The starting design was a 94-residue helical minibinder that rested its first and third helices against a carrier domain-containing protein from Streptomyces.

Target sequence: MTMTTTQLEQQILDHLREQYAAPPESTPETTFEALEYDSLVVVELSLSLGKMYAVELEDAEIKEAGSAAGLAALLLAKGVTGVTG

Starting design: SKEEKNKELRAEFRKLYKEGRKKLKKAIKKGDEEKFERELKFLRKERKKYIKRLLEESDSEEQRKRVEYIFSVVREELDEFEREMERRRKGRRR

Computed backbone of the complex, before any changes:
Amino acid sequence: MTMTTTQLEQQILDHLREQYAAPPESTPETTFEALEYDSLVVVELSLSLGKMYAVELEDAEIKEAGSAAGLAALLLAKGVTGVTG
Amino acid sequence: SKEEKNKELRAEFRKLYKEGRKKLKKAIKKGDEEKFERELKFLRKERKKYIKRLLEESDSEEQRKRVEYIFSVVREELDEFEREMERRRKGRRR
């Protein structure tokens, strides 16, 4: 099963809402700066998303991605296809 | 559960650190060396305290490595604040 960009964006956004206080009006385009995420949140995201999707993520990559949409693109570029099994 | 307590402790530190970063930035902007040193010392102490508490609530090597890595990033950031204050001090004493 291969995930679309939109499905991946929604998974990441749900994670932000559930674990990092992203408000319900946030979208995949809402920036981490708008969410007021600091360096500690960025580090935690690199670890939690790395575990969730079984990829290695650097803090700098999280910062450059800048949003759930950017993270989805990053993960797809790293070969994340969702559940394969 | 230990995982729930670990999550609560991390959230607690995130809130404390967010406020601490604001105080450090404000002290640098104002050139208030005494408040900067006091807040920096406080945050370094809290970092060490929370590492100990989090490791006590960790039940796997993976969790311990995660805690250590997260807080190493905090340590590096605090060190960068200290370097930033030093650069500002030199710039103001021309």

On binder helix 1, F13, R14 and Y17 lay against target L40, R10 and R14 formed salt bridges with target E44, and K18 paired with target E36. On helix 3, Y69, I70 and V73 covered target V43, the first two also reaching L47, while E77 hydrogen-bonded to target S39. All structures and binding changes were computed rather than measured, with each outcome reflecting how a structure prediction model scored that variant's interface. Mutations refer to binder residues, and each mutant was compared with the parent sequence, the best design up to that point.

The first mutant, K22R, altered a helix 1 lysine that had no stable contact with the target. Predicted affinity was essentially unchanged. The arginine found no lasting partner either, and the parent sequence was retained.

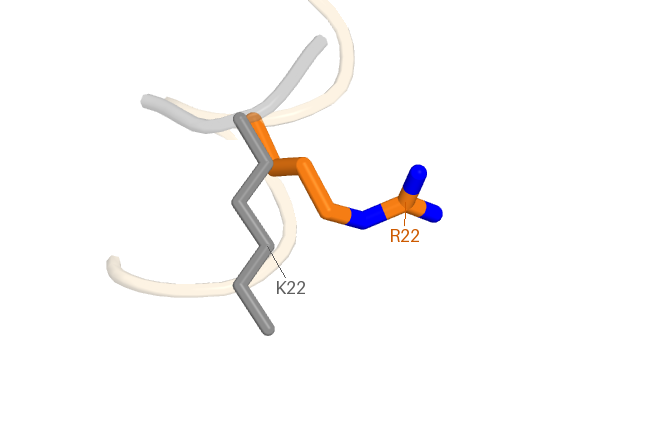
K22R, with the old side chain in gray and the new one in orange; target residues, blue in these close-ups, were too distant to be drawn. These views use one predicted model apiece and draw its polar contacts as dashes; the text goes by what most predictions agree on, which may be fewer bonds.

R14E reversed the charge of a helix 1 arginine that lay against target Y20 and L40 and paired with E44. The mutation was predicted to weaken binding, and the model could no longer place the binder reliably. A carboxylate here would probably repel E44 and cover less of the neighboring hydrophobic surface.

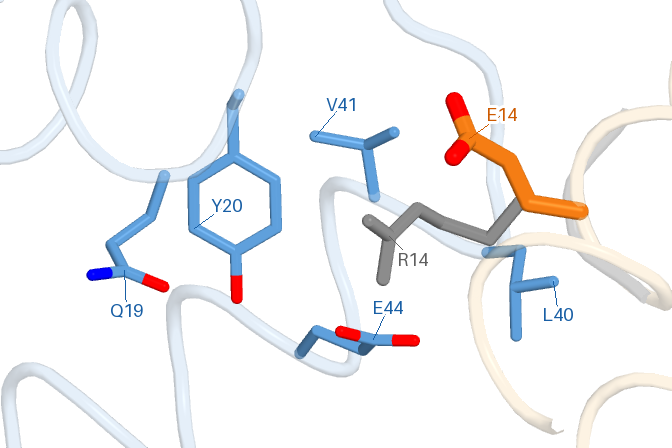
R14E laid onto the parent's pose, with target Q19, Y20, L40, V41 and E44.

I70W enlarged a helix 3 residue that touched target V43 and L47. The score was about the same, and the mutation was not kept. The tryptophan contacted target L40, V43 and E44 and hydrogen-bonded to the L40 backbone, while binder Y69 exchanged target L47 for D59. The site apparently accommodated a larger hydrophobic group without net benefit.

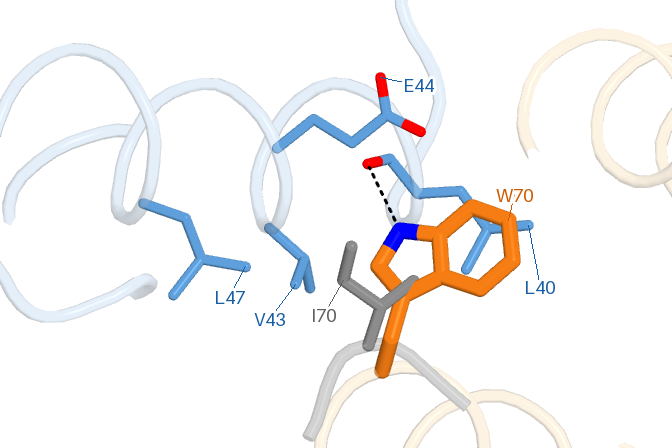
I70W with target L40, V43, E44 and L47.

R10D, K18N and V73T together changed the helix 1 partners of target E44 and E36 and a helix 3 valine resting on target V43. By the model, this mutant was less likely to bind, and its pose was uncertain. Lost charge pairing or a hydroxyl on a hydrophobic patch could have contributed, but the effects were not separable.

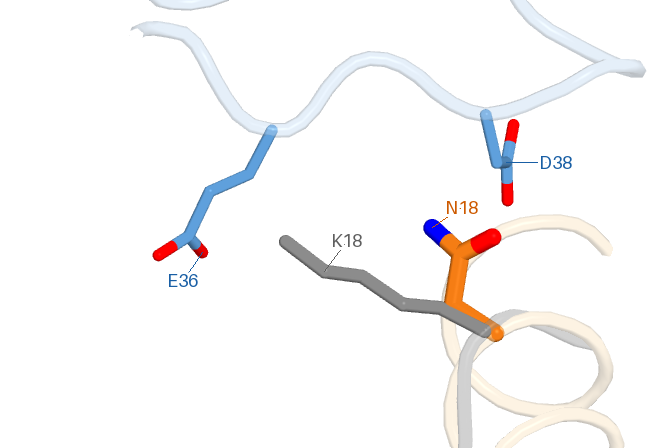
K18N from the triple mutant, laid onto the parent's pose, with target E36 and D38.

Another mutant combined R21Q, R66F and V74W. R21 on helix 1 had touched target D38; on helix 3, R66 had lain against target L47 near the like-charged K51, and V74 had grazed target L40. The combination was inferior by the score. No dependable pose emerged, leaving the responsible mutation unidentified.

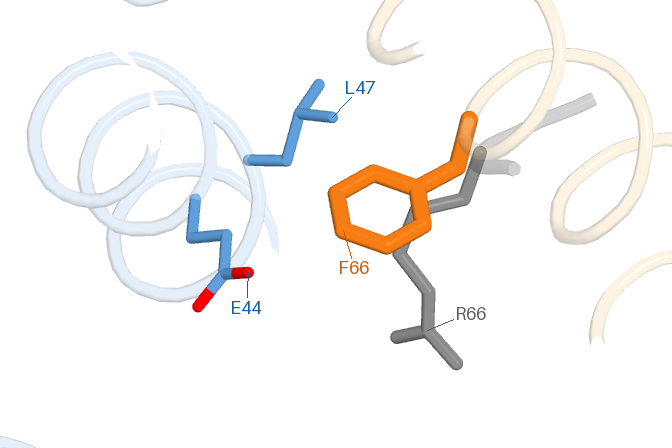
R66F from the triple mutant, with target E44 and L47.

Y69W replaced the helix 3 tyrosine that covered target V43 and L47. Predicted affinity decreased, and the binder's placement became unreliable. The bulkier indole may have fitted poorly at this edge of the hydrophobic patch.

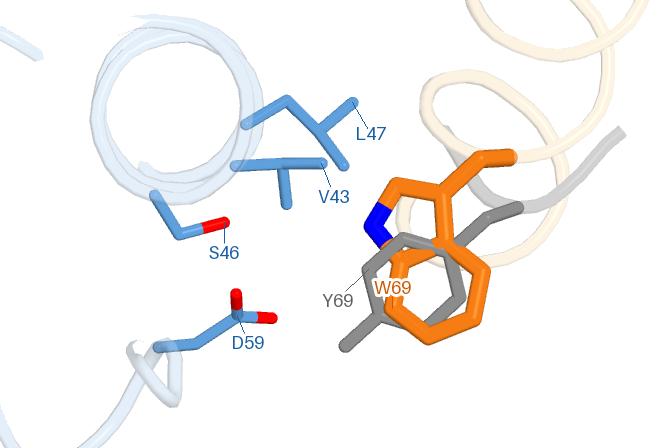
Y69W with target V43, S46, L47 and D59.

I70N put an amide in place of the isoleucine on target V43 and L47. It was predicted to diminish binding and gave no well-defined complex. Since tryptophan had been tolerated, the position probably needed hydrophobic character more than a particular shape.

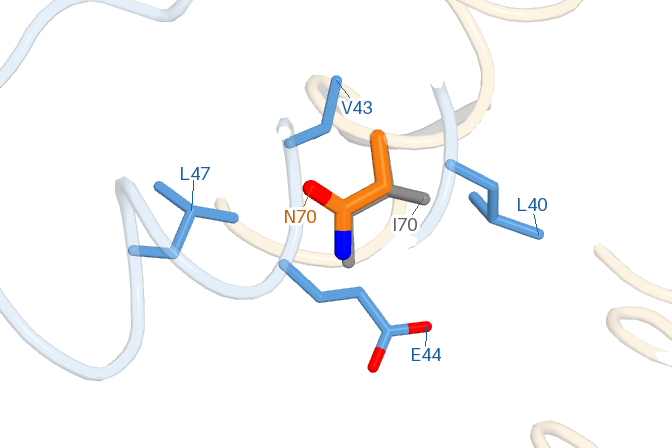
I70N laid onto the parent's pose, with target L40, V43, E44 and L47.

V74A shortened the helix 3 valine that only brushed target L40. The mutant was inferior by the score, with an uncertain pose. So slight a contact did not readily explain the loss.

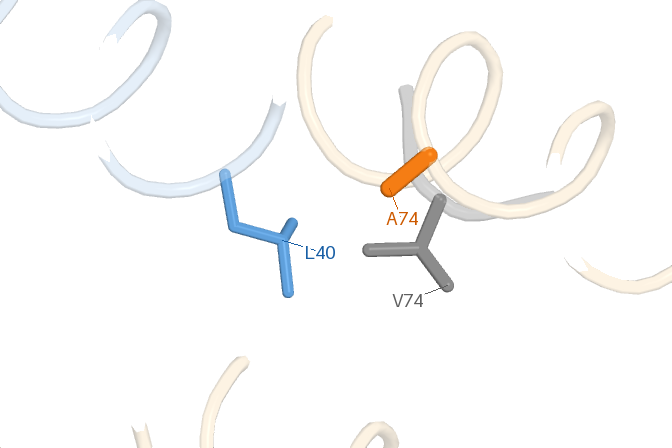
V74A with target L40.

K18N was then tested alone, changing the helix 1 lysine paired with target E36. The model rated it less likely to bind and did not settle on a pose. The salt bridge may have helped to position helix 1 in this parent sequence.

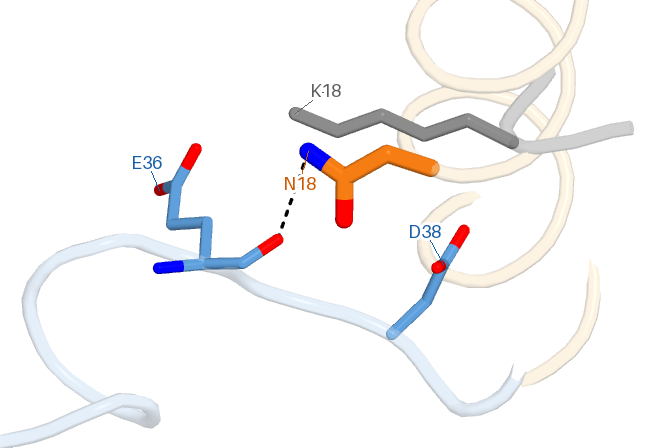
K18N with target E36 and D38.

Y69R exchanged the tyrosine over target V43 and L47 for arginine. Predicted affinity increased greatly, and this mutant became the parent sequence. R69 kept contact with L47 and formed a salt bridge with target D59. Binder E62, I70 and V74 also gained contacts with target K51, E44 and L40, respectively, although I70 left L47. Arginine probably suited the site because its aliphatic stem could lie on the hydrophobic patch while its charged tip reached the aspartate beyond.

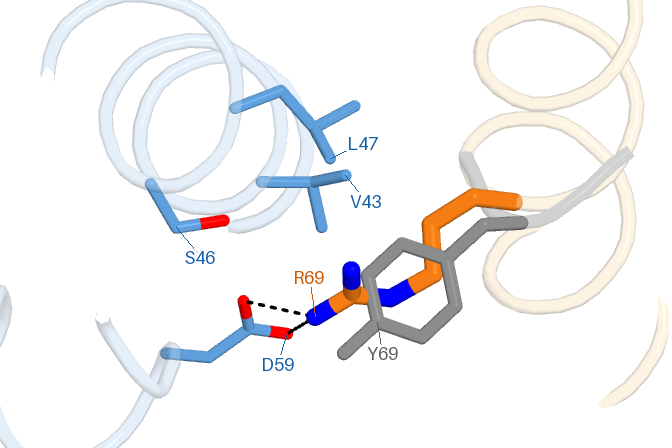
Y69R with target V43, S46, L47 and D59.

R10M neutralized a helix 1 arginine that both lay against and paired with target E44. This was predicted to weaken binding, and it was discarded. Methionine only skimmed target L40 and E44, and binder R14 no longer packed against E44. Weak hydrophobic contact seemed a poor substitute for the salt bridge in this background.

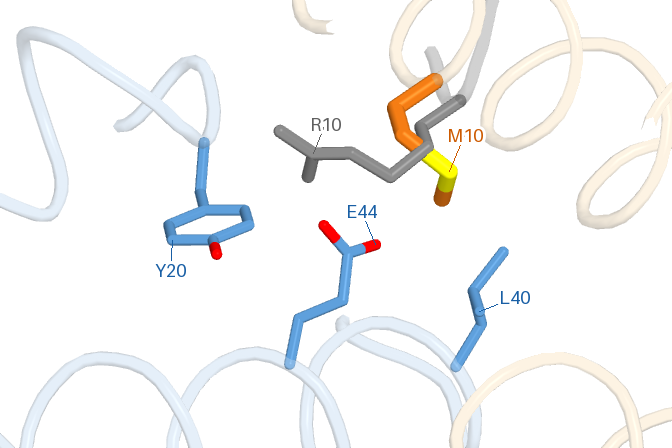
R10M with target Y20, L40 and E44.

R66D reversed the charge of the helix 3 arginine resting on target L47. The mutation was predicted to boost binding and was carried forward alongside Y69R. D66 still touched L47 and now paired with target K51, so charge complementarity was the likely reason. Binder R69 added contact with target V43 and a hydrogen bond to S46, and binder R14 hydrogen-bonded to the backbone of target Q19.

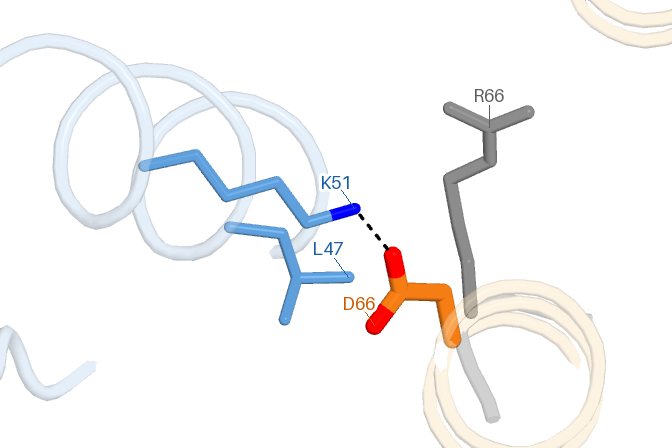
R66D with target L47 and K51.

R10M, K18H and R69K were introduced together. R10 by then only brushed target E44, K18 paired with target E36, and R69 engaged target V43, S46, L47 and D59. Predicted affinity held roughly steady, and the parent sequence stayed. M10 made only glancing contacts, H18 lay against E36, and K69 retained just V43. The contacts did not explain why losing these salt bridges cost so little.

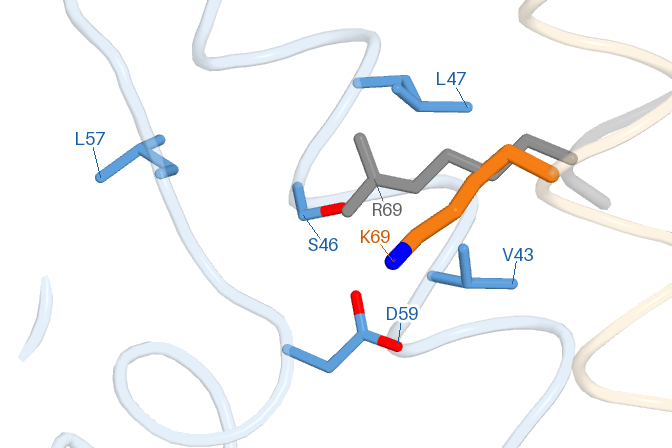
R69K from the triple mutant, with target V43, S46, L47, L57 and D59.

E34K reversed a charge on binder helix 2 that had no persistent target contact. The mutant was about as likely to bind, by the model, and was not adopted. The lysine likewise stayed clear of the target.

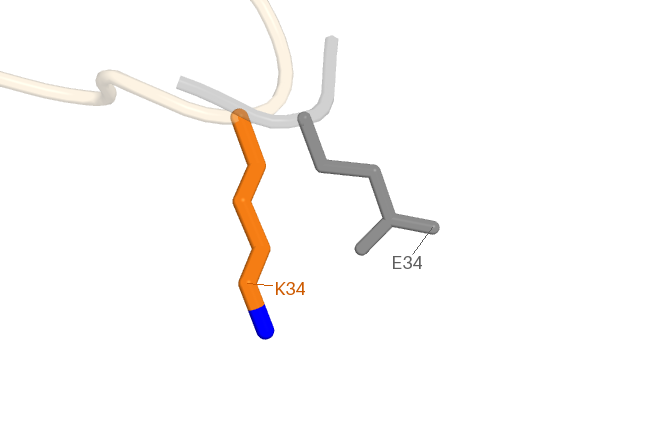
E34K, with no target residue near enough to be drawn.

R14E was revisited in the current parent sequence, where R14 engaged target Y20, L40, E44 and the Q19 backbone. Predicted affinity fell sharply, again without a reliable pose. The improvements on helix 3 evidently could not offset an acid facing E44 and the loss of the arginine's contacts.

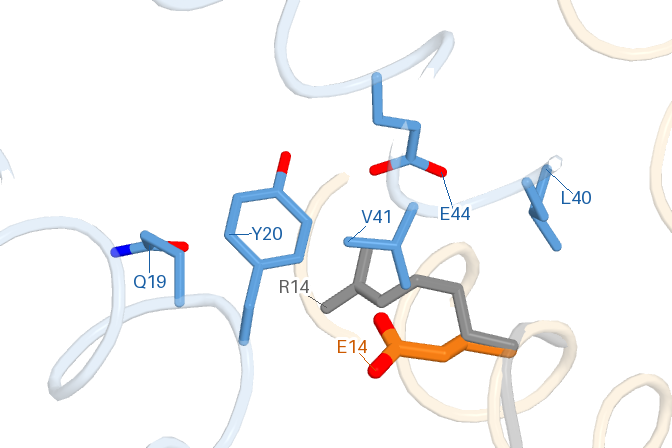
R14E laid onto the updated parent's pose, with target Q19, Y20, L40, V41 and E44.

K18A, K35A and E77D changed, respectively, the helix 1 partner of target E36, a helix 2 lysine with no steady target contact, and the helix 3 glutamate bonded to target S39. The mutant was superior by the score, and all three mutations entered the parent sequence. A18 just grazed target D38, A35 remained outside the interface, D77 kept the S39 hydrogen bond, and binder V74 lay against target L40. Binder K22 now paired with E36, which may explain why K18 could be spared. This comparison alone could not apportion the gain.

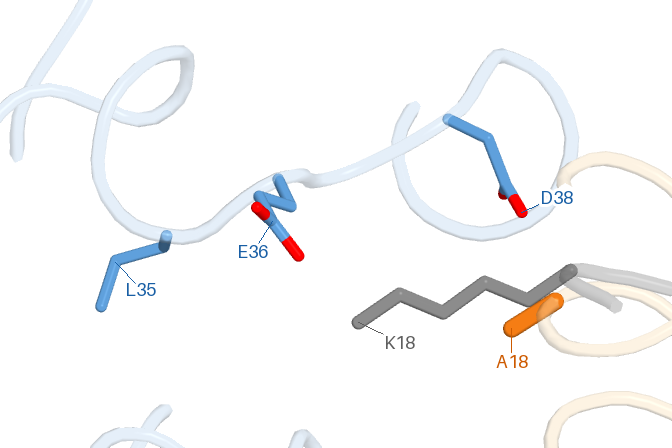
K18A from the triple mutant, with target L35, E36 and D38.

D77E restored the longer side chain at the hydrogen bond to target S39, leaving both alanines in place. The reversion was predicted to diminish binding, so D77 stayed. Glutamate still reached S39, but salt bridges from binder K22 to target E36 and from binder E62 to target K51 disappeared. The shorter aspartate may have seated the binder in a way that favored these distant pairs.

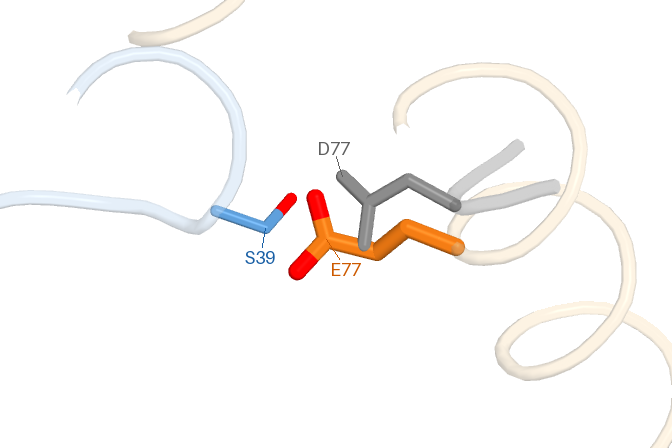
D77E with target S39.

R69D placed an acid where the helix 3 arginine had covered target V43 and L47, bonded to S46 and paired with D59. By the model, the mutant was much less likely to bind. D69 barely reached V43 and L47 and made neither polar interaction. It was presumably too short for the patch and repelled by D59.

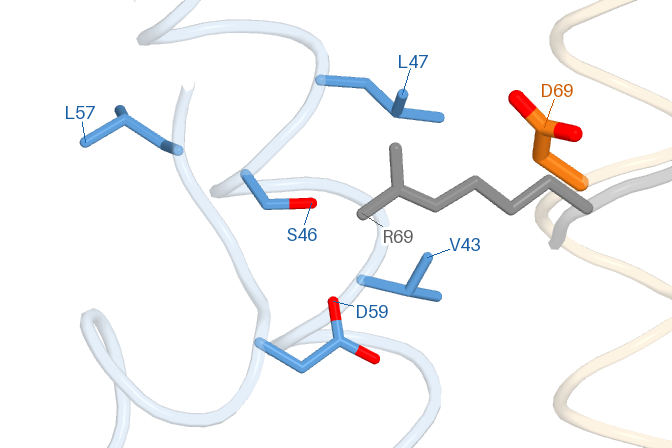
R69D with target V43, S46, L47, L57 and D59.

E8M, F13L and E39T altered the helix 1 phenylalanine on target L40 and two glutamates, on helices 1 and 2, that lacked stable target contacts. The set was predicted to weaken binding substantially and was rejected. L13 still touched L40, while binder M8 and T39 remained away from the target. Loss of the aromatic ring or effects on the binder's own fold were plausible causes, but no mutation was isolated and the contacts offered no clear answer.

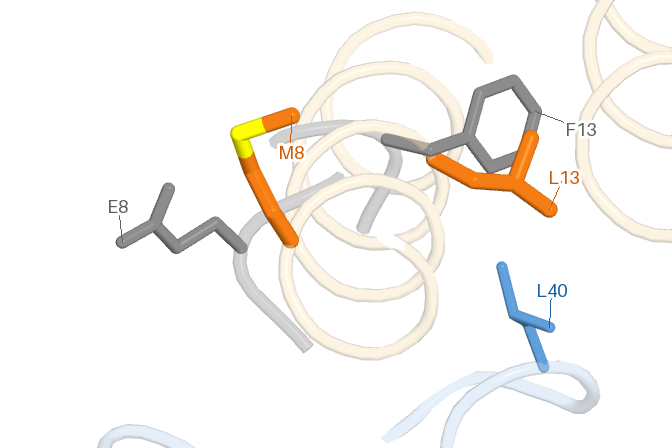
F13L and E8M from the triple mutant, with target L40.

The best design overall carried K18A, K35A, R66D, Y69R and E77D. It was far superior to the starting design by the score, and its interface was predicted with confidence.

Final design: SKEEKNKELRAEFRKLYAEGRKKLKKAIKKGDEEAFERELKFLRKERKKYIKRLLEESDSEEQRKDVERIFSVVREDLDEFEREMERRRKGRRR

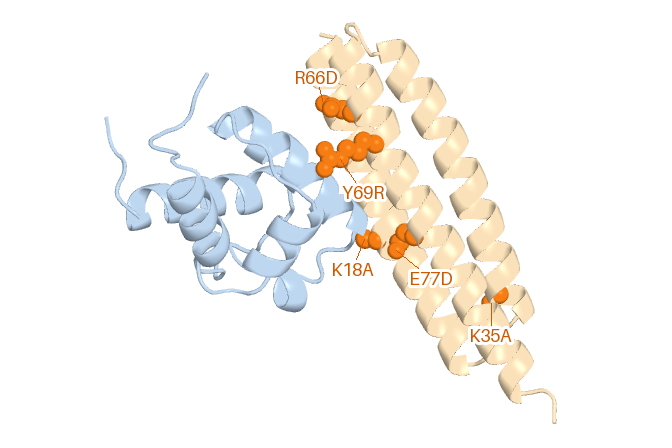
The final complex, with the target in pale blue, the binder in pale orange and the side chains that differ from the start as orange spheres.

For this target, the predictions favored hydrophobic cover over L40, V43 and L47, surrounded by complementary charges. Binder F13, Y17 and V74 covered L40, while I70 and V73 covered V43; position 70 tolerated a larger hydrophobic side chain. The clearest preferences were for arginine at binder position 14, spanning target Y20, L40 and E44, and at 69, reaching across the patch to target S46 and D59. Aspartate was favored at binder position 66, opposite target K51, and over glutamate at 77, beside target S39. Basic residues near target E44 and E36 supported the interface, although the value of binder R10 and K18 depended on the background. The predictions argued against acids at binder positions 14 and 69, tryptophan at 69, a small polar residue at 70 and shortening V74 to alanine.